Q: How does a minibinder grip a surface where charged side chains lie among hydrophobic ones and exposed backbone? That is the problem posed by this bacterial TetR/AcrR family transcriptional regulator.

The target is: MGSMSERAPAGEARPDQRLVRGERSRRSITRHAVDIASAEGLNGLSIGRLAADLGLSKSGVQTLFGTKEALQLAVVESADEQFAEAVVRPAMDEPEGAARVRALIEGWITYATTPLFAGGCFWSQNLPEFDSRPGRVRDALFAQHRNWLDLIAGELRYAVDAGEIAGVDPELAAFQIAAVLAAANCAVRVGDDDAVRKARLVVGGLLRPLG

The starting binder is: SEAERKRIRLKFTAKRTRARVKKELKKVGPDSDIAKWLREARKIASKPEIDEEAAEKLIKKLRKSQRKVMDAGDSDQDEEILVSSIIMLRLLLR

The two are predicted to dock like this:
């Protein structure tokens, strides 16, 4: 066993408390790194930069994340979790179909314009940065984007099948909705105060009831 | 212009800070030090120009409290609020 296996001097936290505190710190720091990456991009995010921004030691942050890629992946996952909590989960309280699509869209607008993340939409910032960078970060970002499109398309298909809307190809309309929302996010960030109204009008036209 | 873009970015970040402070104040006692510091952060975020010295002073208070909470291990929620507040203030200073 080795008598030197681990007993720390007096003052060290118990092993279970140390593990829980470490995981909590990692989670907390990751959530805040989402804010930074939403505004400045994942490429500019590094362990040293994050430590400096938070007033933490570089070695402490290094211990929590390891590599820049591991940090970036943790940030991508945290952004998705926060988005799901803010936008997706509340929309699930609405009936399937058109009502849920409307809830998703309004939740998305709130997410981007309140905003939830300091830079607005996390994916609007980071998808273009990684579209030509093969790797795990690109794959994670685009899988999350695809999942969003699939969610909208699924609810639109239900709405069409139920007769709530007509004349709409669900996959195409989901693409159109996502594109319009991304355009609105960008426009708001550069001072176009009318962008949200325009986005609602375009989306509203796609979701017209039968009749 | 770069000055216009910075002004718009600051407006956006300040709006988010005020909304986040409103949410976090519901989680803490109204007489707590954290509530006091959250209200200070809101005041800083409510001005048309950021008082950088006030923001840096508040960050120092938050970091001292963060270290104390981390060392004690008592409240995950308080630590989260303190770290979140530091980040919000740092983004306002950008």
């Amino acid at each position: 066993m080795g008598s030197m296996s681990e007993r720390a001097p007096a003052g060290e936290a118990r092993p279970d408390q140390r593990l829980v505190r470490g995981e909590r710190s990692r989670r907390s720091i990751t959530r805040h790194a989402v804010d930074i990456a939403s505004a400045e991009g994942l490429n500019g995010l590094s362990i040293g930069r994050l430590a400096a921004d938070l007033g933490l030691s570089k070695s402490g942050v290094q211990t929590l994340f390891g590599t820049k890629e591991a940090l970036q992946l943790a940030v991508v996952e945290s952004a998705d979790e926060q988005f799901a909590e803010a936008v997706v989960r509340p929309a699930m309280d609405e009936p399937e179909g058109a009502a849920r699509v409307r809830a998703l869209i309004e939740g998305w607008i709130t997410y981007a314009t309140t905003p939830l993340f300091a830079g607005g939409c996390f994916w609007s910032q980071n998808l273009p940065e990684f579209d030509s960078r093969p790797g795990r970060v690109r794959d994670a970002l685009f899988a999350q984007h695809r999942n969003w499109l699939d969610l909208i398309a699924g609810e639109l298909r239900y709405a069409v099948d139920a007769g709530e809307i007509a004349g709409v190809d669900p996959e195409l309309a989901a693409f159109q909705i996502a594109a319009v929302l991304a355009a609105a996010n960008c426009a708001v960030r550069v001072g176009d105060d009318d962008a949200v109204r325009k986005a609602r009008l375009v989306v509203g036209g796609l979701l017209r009831p039968l009749g | 212009s770069e000055a216009e873009r910075k002004r718009i970015r600051l407006k956006f970040t300040a709006k988010r800070t005020r909304a986040r402070v409103k949410k976090e104040l519901k989680k803490v006692g109204p007489d707590s030090d954290i509530a006091k510091w959250l209200r200070e952060a809101r005041k800083i975020a409510s001005k048309p120009e950021i008082d950088e010295e006030a923001a840096e002073k508040l960050i120092k208070k938050l970091r001292k409290s963060q270290r104390k909470v981390m060392d004690a291990g008592d409240s995950d929620q308080d630590e989260e609020i303190l770290v979140s507040s530091i980040i919000m203030l740092r983004l306002l200073l950008r």

A: Comparing each variant with the parent sequence, the best design so far, suggests which chemistry fits where. All structures and binding changes here are predicted, not measured.

Q: What does the binder mutation set R16M/R20N/V83N do?

A: In binder helix 1, R16 forms a salt bridge with target D35, hydrogen-bonds to the L116 backbone and lies against the surrounding loop, while R20 grazes D35. V83, in helix 4, rests on target H32. The variant ranks worse and cannot be placed reliably. Losing the R16 network is a plausible cause, though the mutations are not separated.

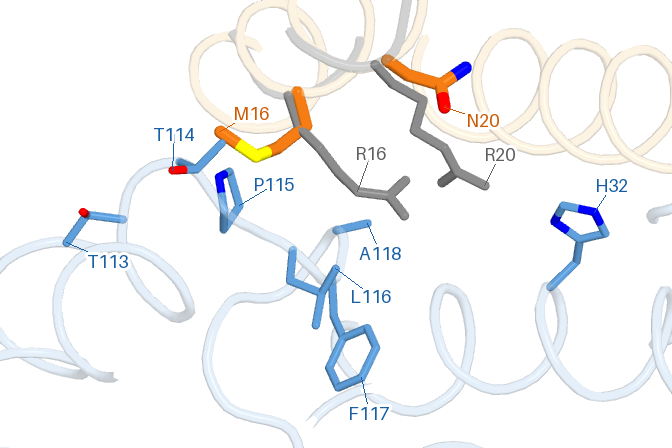
R16M/R20N overlaid on the parent's pose near target H32 and T113–A118, with old side chains gray, new ones orange and target residues blue. In every panel, a dashed line is a polar contact in that particular model; the text follows the consensus of the predictions, so the two can differ.

Q: And R16L/R20E?

A: The same two arginines, facing target D35 and the loop, are replaced. The predicted effect is negative, with no dependable binding mode. V83 is intact here, so at least one arginine replacement appears costly.

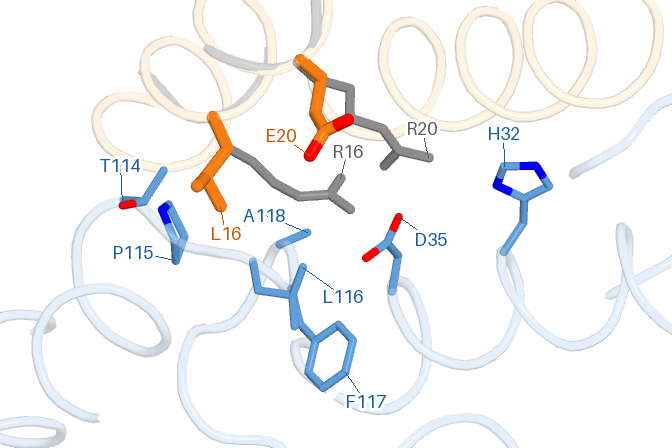
R16L/R20E overlaid on the parent's pose near target H32, D35 and T114–A118.

Q: How does I59L/M70D/E80R fare?

A: In helix 3, I59 has no stable target contact and M70 makes a backbone hydrogen bond to target R21. E80, in helix 4, hydrogen-bonds to target S28. This trial ranks worse. Its placement is too uncertain to show which mutation is responsible.

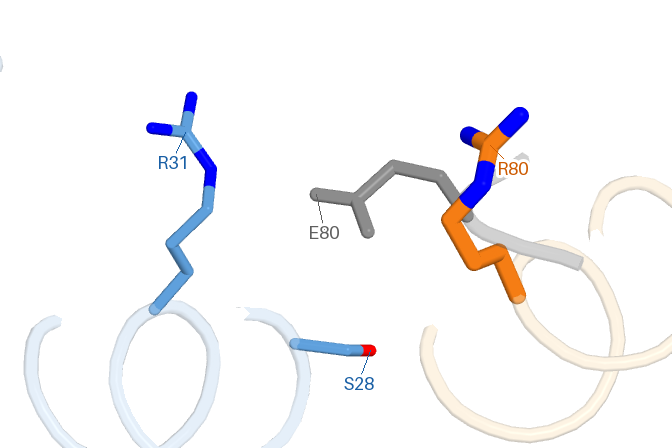
E80R beside target S28 and R31.

Q: What about Q66W/L91N/R94Q?

A: Q66 in helix 3 brushes target L56, and L91 in helix 4 brushes target D35, I36 and A118. The terminal R94 pairs with target E40 and D53 but lies near the like-charged R49. The combination is computed to be unfavorable, and without a trustworthy pose the cause stays open.

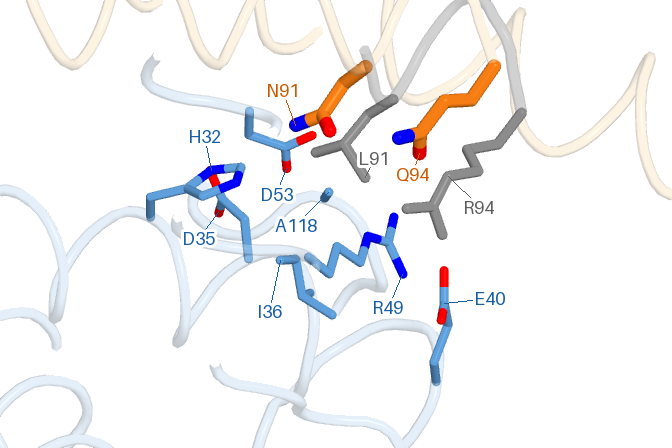
R94Q/L91N near target D35, I36, E40, R49 and D53.

Q: What happens with R63I/E79W?

A: R63 in helix 3 lies against target G55, and E79 in helix 4 forms a salt bridge with target R24. The modelled interface improves, making this the parent sequence. I63 covers target L54 and G55, while W79 spreads over S25, S28 and I29. Binder R67 also gains a hydrogen bond to the G55 backbone. Added hydrophobic burial probably helps, though neither mutation can be credited alone.

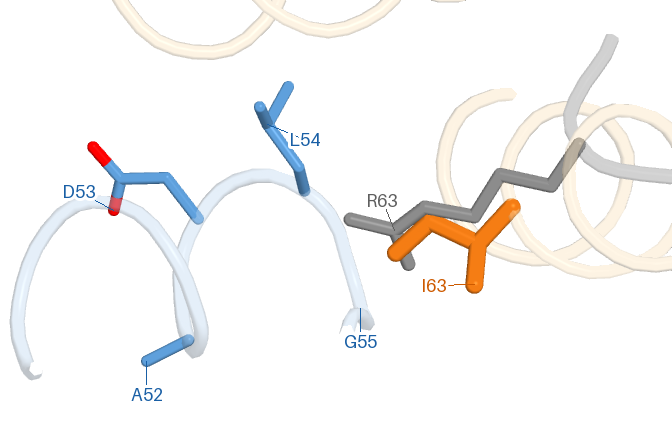
R63I beside target A52–G55.

Q: Where does R67E/D76S/I87L land?

A: R67, in helix 3, holds that new bond. In helix 4, D76 pairs with target R24, and I87 sits on target H32 and L54. The variant ranks worse. E67 only skims G55, S76 trades the salt bridge for a hydrogen bond, and L87 keeps both partners. Either the altered charges or leucine's different shape could be responsible.

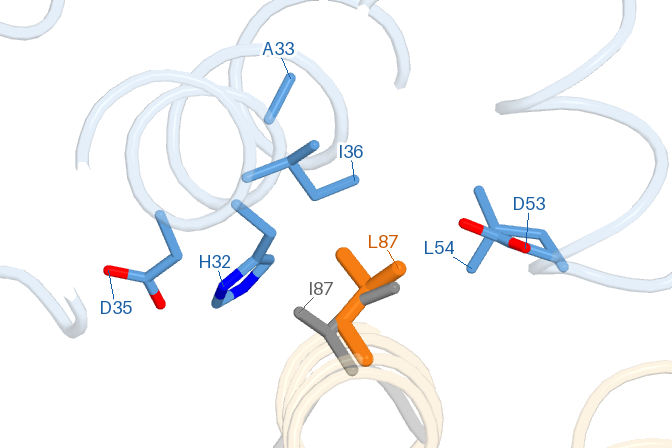
I87L among target H32, I36 and L54.

Q: And R67L alone?

A: This again replaces the arginine bonded to target G55. It is predicted to be tolerated, ranking about level, and the parent sequence stays. L67 makes only glancing contact with target G55 and L56, so the bond seems dispensable and is unlikely to explain the previous trial by itself.

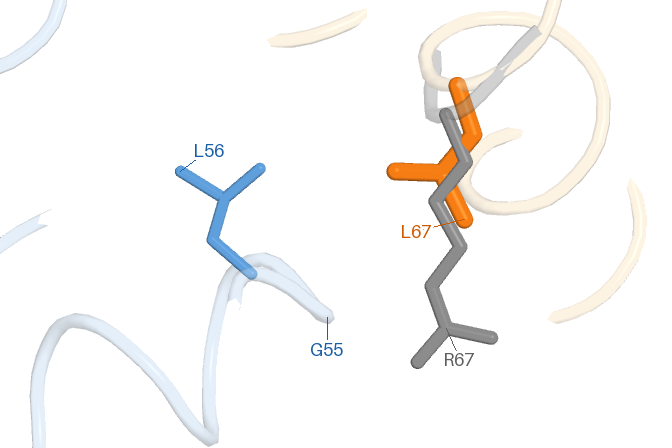
R67L beside target G55 and L56.

Q: What does R94P do?

A: In this parent sequence, R94 pairs with target E40 while sitting near R49. The predicted effect is neutral, and the mutation is not kept. Proline has no lasting target contact, though binder S84 now meets target H32. Perhaps the arginine's attraction and repulsion roughly cancel.

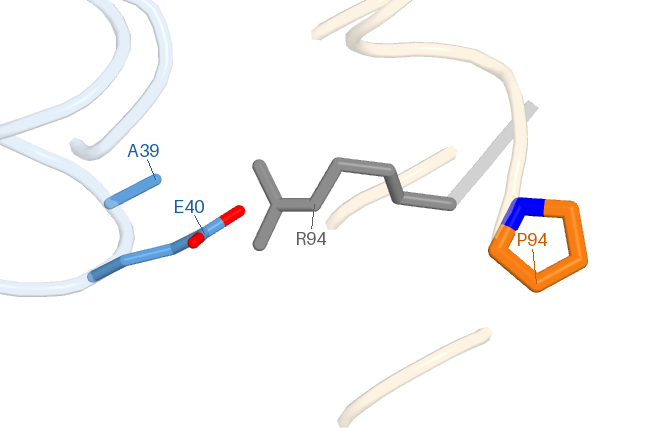
R94P near target A39 and E40.

Q: How about G73D/V83S?

A: G73, in a binder loop, grazes target R21, and V83 now rests on target L54. The modelled interface deteriorates. D73 hardly reaches target R7 and R21, S83 lies against H32, and binder Q66 loses a hydrogen bond to the L54 backbone. Serine may cover this patch poorly, or the loop may need glycine's flexibility.

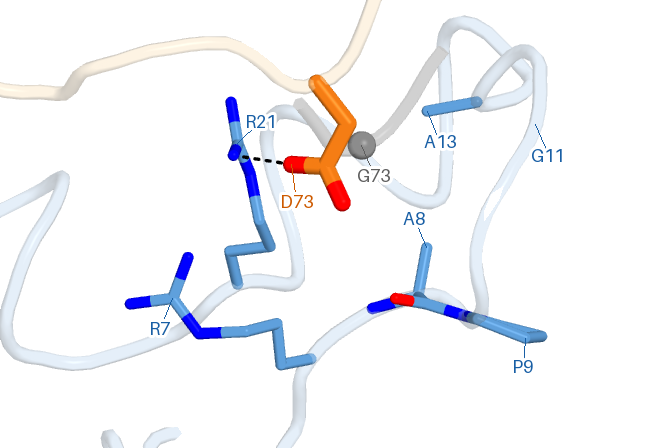
G73D near target R7 and R21.

Q: What comes of R16E by itself?

A: R16 links target D35 to the P115–A118 loop. The mutation is predicted to be damaging. E16 retains contact only with target A118. Glutamate cannot donate the hydrogen bond to L116 and probably repels D35, which supports a role for R16 in the first two trials.

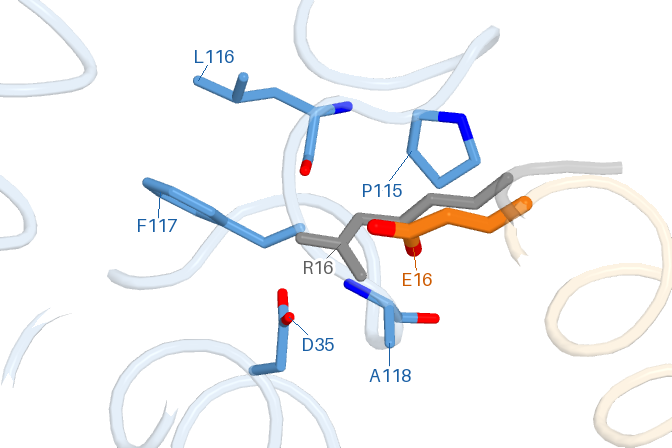
R16E beside target D35 and P115–A118.

Q: And A19I?

A: A19, in helix 1, makes no consistent target contact. The variant ranks better and becomes the parent sequence. I19 lightly touches target T114, and binder S84 gains contact with target H32. The larger side chain may fill space beside the target loop, although such light contact explains little.

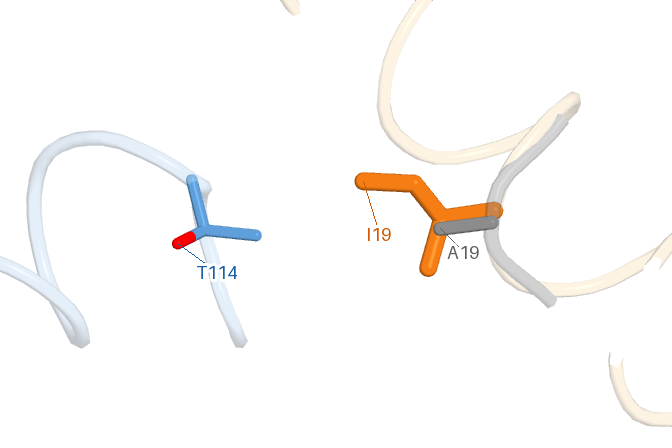
A19I beside target T114.

Q: What follows from I19T/I86V/R94D?

A: I19 brushes target T114, I86 in helix 4 leans on target L54, and R94 pairs with target E40 and D53. This trial ranks far worse and has no reliable pose. Aspartate near two acids could be repelled where proline is not, and shrinking both isoleucines could reduce burial, but these effects cannot be separated.

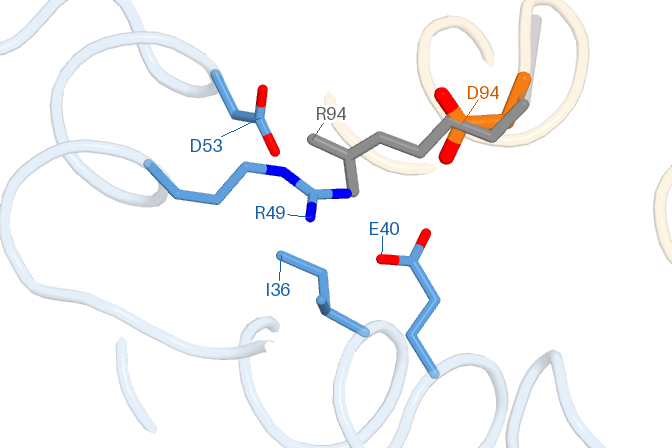
R94D near target I36, E40, R49 and D53.

Q: How does R90M compare?

A: R90, in helix 4, lies along target D53 and hydrogen-bonds to its backbone. The mutation is computed to be unfavorable. M90 still touches D53 but cannot donate that bond, suggesting that arginine's polar tip matters here.

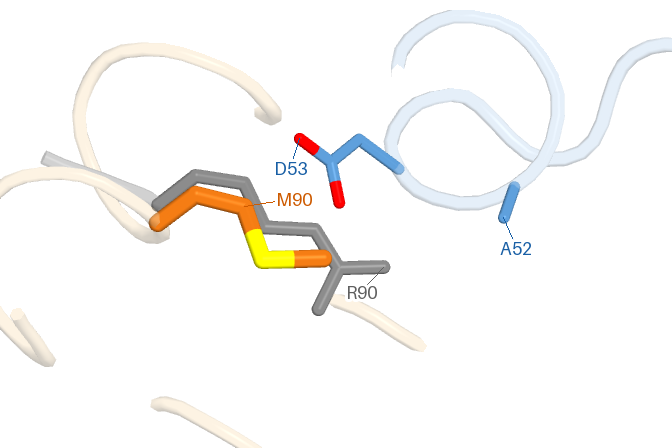
R90M beside target A52 and D53.

Q: What about Q66F/D76E/W79E?

A: Q66 bonds to the target's L54 backbone, D76 pairs with target R21 and R24, and W79 covers target S25, S28 and I29. The modelled interface improves greatly, and all three mutations are carried forward. F66 settles against target I29 and L56, E76 touches R24 without the salt bridges, and E79 hydrogen-bonds to S25. Phenylalanine may take over hydrophobic coverage from tryptophan, freeing position 79 for a polar contact, but no variant isolates this.

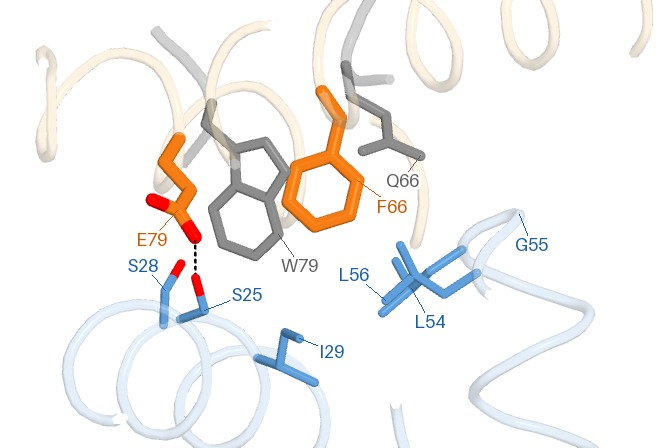
W79E/Q66F among target S25, S28, I29 and L54–L56.

Q: How does E80S/I87A turn out?

A: Both positions are in helix 4, where E80 rests against target S28 and I87 nestles among target H32, I36 and L54. The variant ranks far worse. S80 only skims target S28 and R31, and A87 scarcely reaches H32 and D35. Binder R90 gains a salt bridge to target D53, but helix 1 loses contacts with target T114, L116 and H32. Alanine probably leaves the hydrophobic patch uncovered, though the shorter side chain at 80 may share the blame.

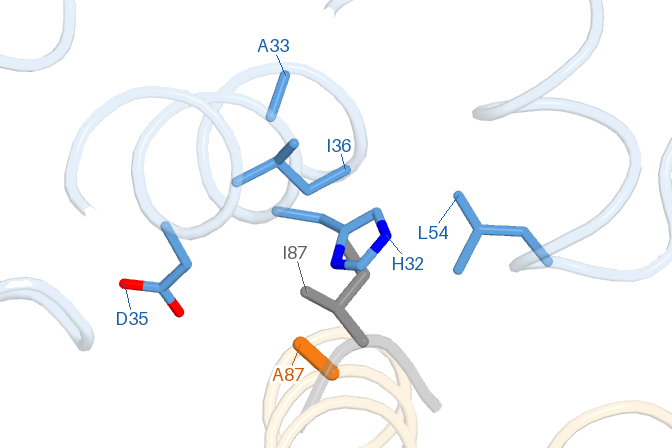
I87A among target H32, D35, I36 and L54.

Q: Which design is best overall?

A: The one from the Q66F/D76E/W79E trial, which ranks far better than the start and has a confidently predicted interface. Position 79 is glutamate again, so the net mutations are A19I/R63I/Q66F/D76E.

Its sequence is: SEAERKRIRLKFTAKRTRIRVKKELKKVGPDSDIAKWLREARKIASKPEIDEEAAEKLIKKLIKSFRKVMDAGDSEQDEEILVSSIIMLRLLLR

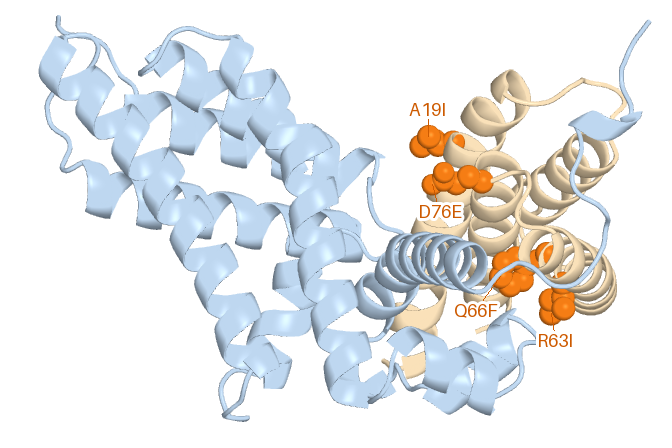
The whole final complex, with the target pale blue, the binder pale orange and the side chains that differ from the start as orange spheres.

Q: What does this target want from a binder?

A: The predictions favor hydrophobic coverage of target I29, H32, I36 and L54–L56, supplied by binder I63, F66, V83, I86 and I87, although these positions only change alongside others. In binder helix 1, they prefer isoleucine to alanine at 19, beside target T114. Binder I8, F12 and K15 also touch the target, but are never varied.

Around that core, the predictions favor arginine at binder position 16, pairing with target D35 and bonding to the L116 backbone, and at 90, bonding to the target's D53 backbone. Glutamates at binder positions 76, 79 and 80 line target R24, S25 and S28 in the best design, while leucine at 67 and proline at 94 are predicted to be tolerated. The clearest things to avoid are an acid at 16 and losing the hydrogen-bond donor at 90. The combined trials also argue against small or polar side chains at 83 and 87, and against an acid at 94.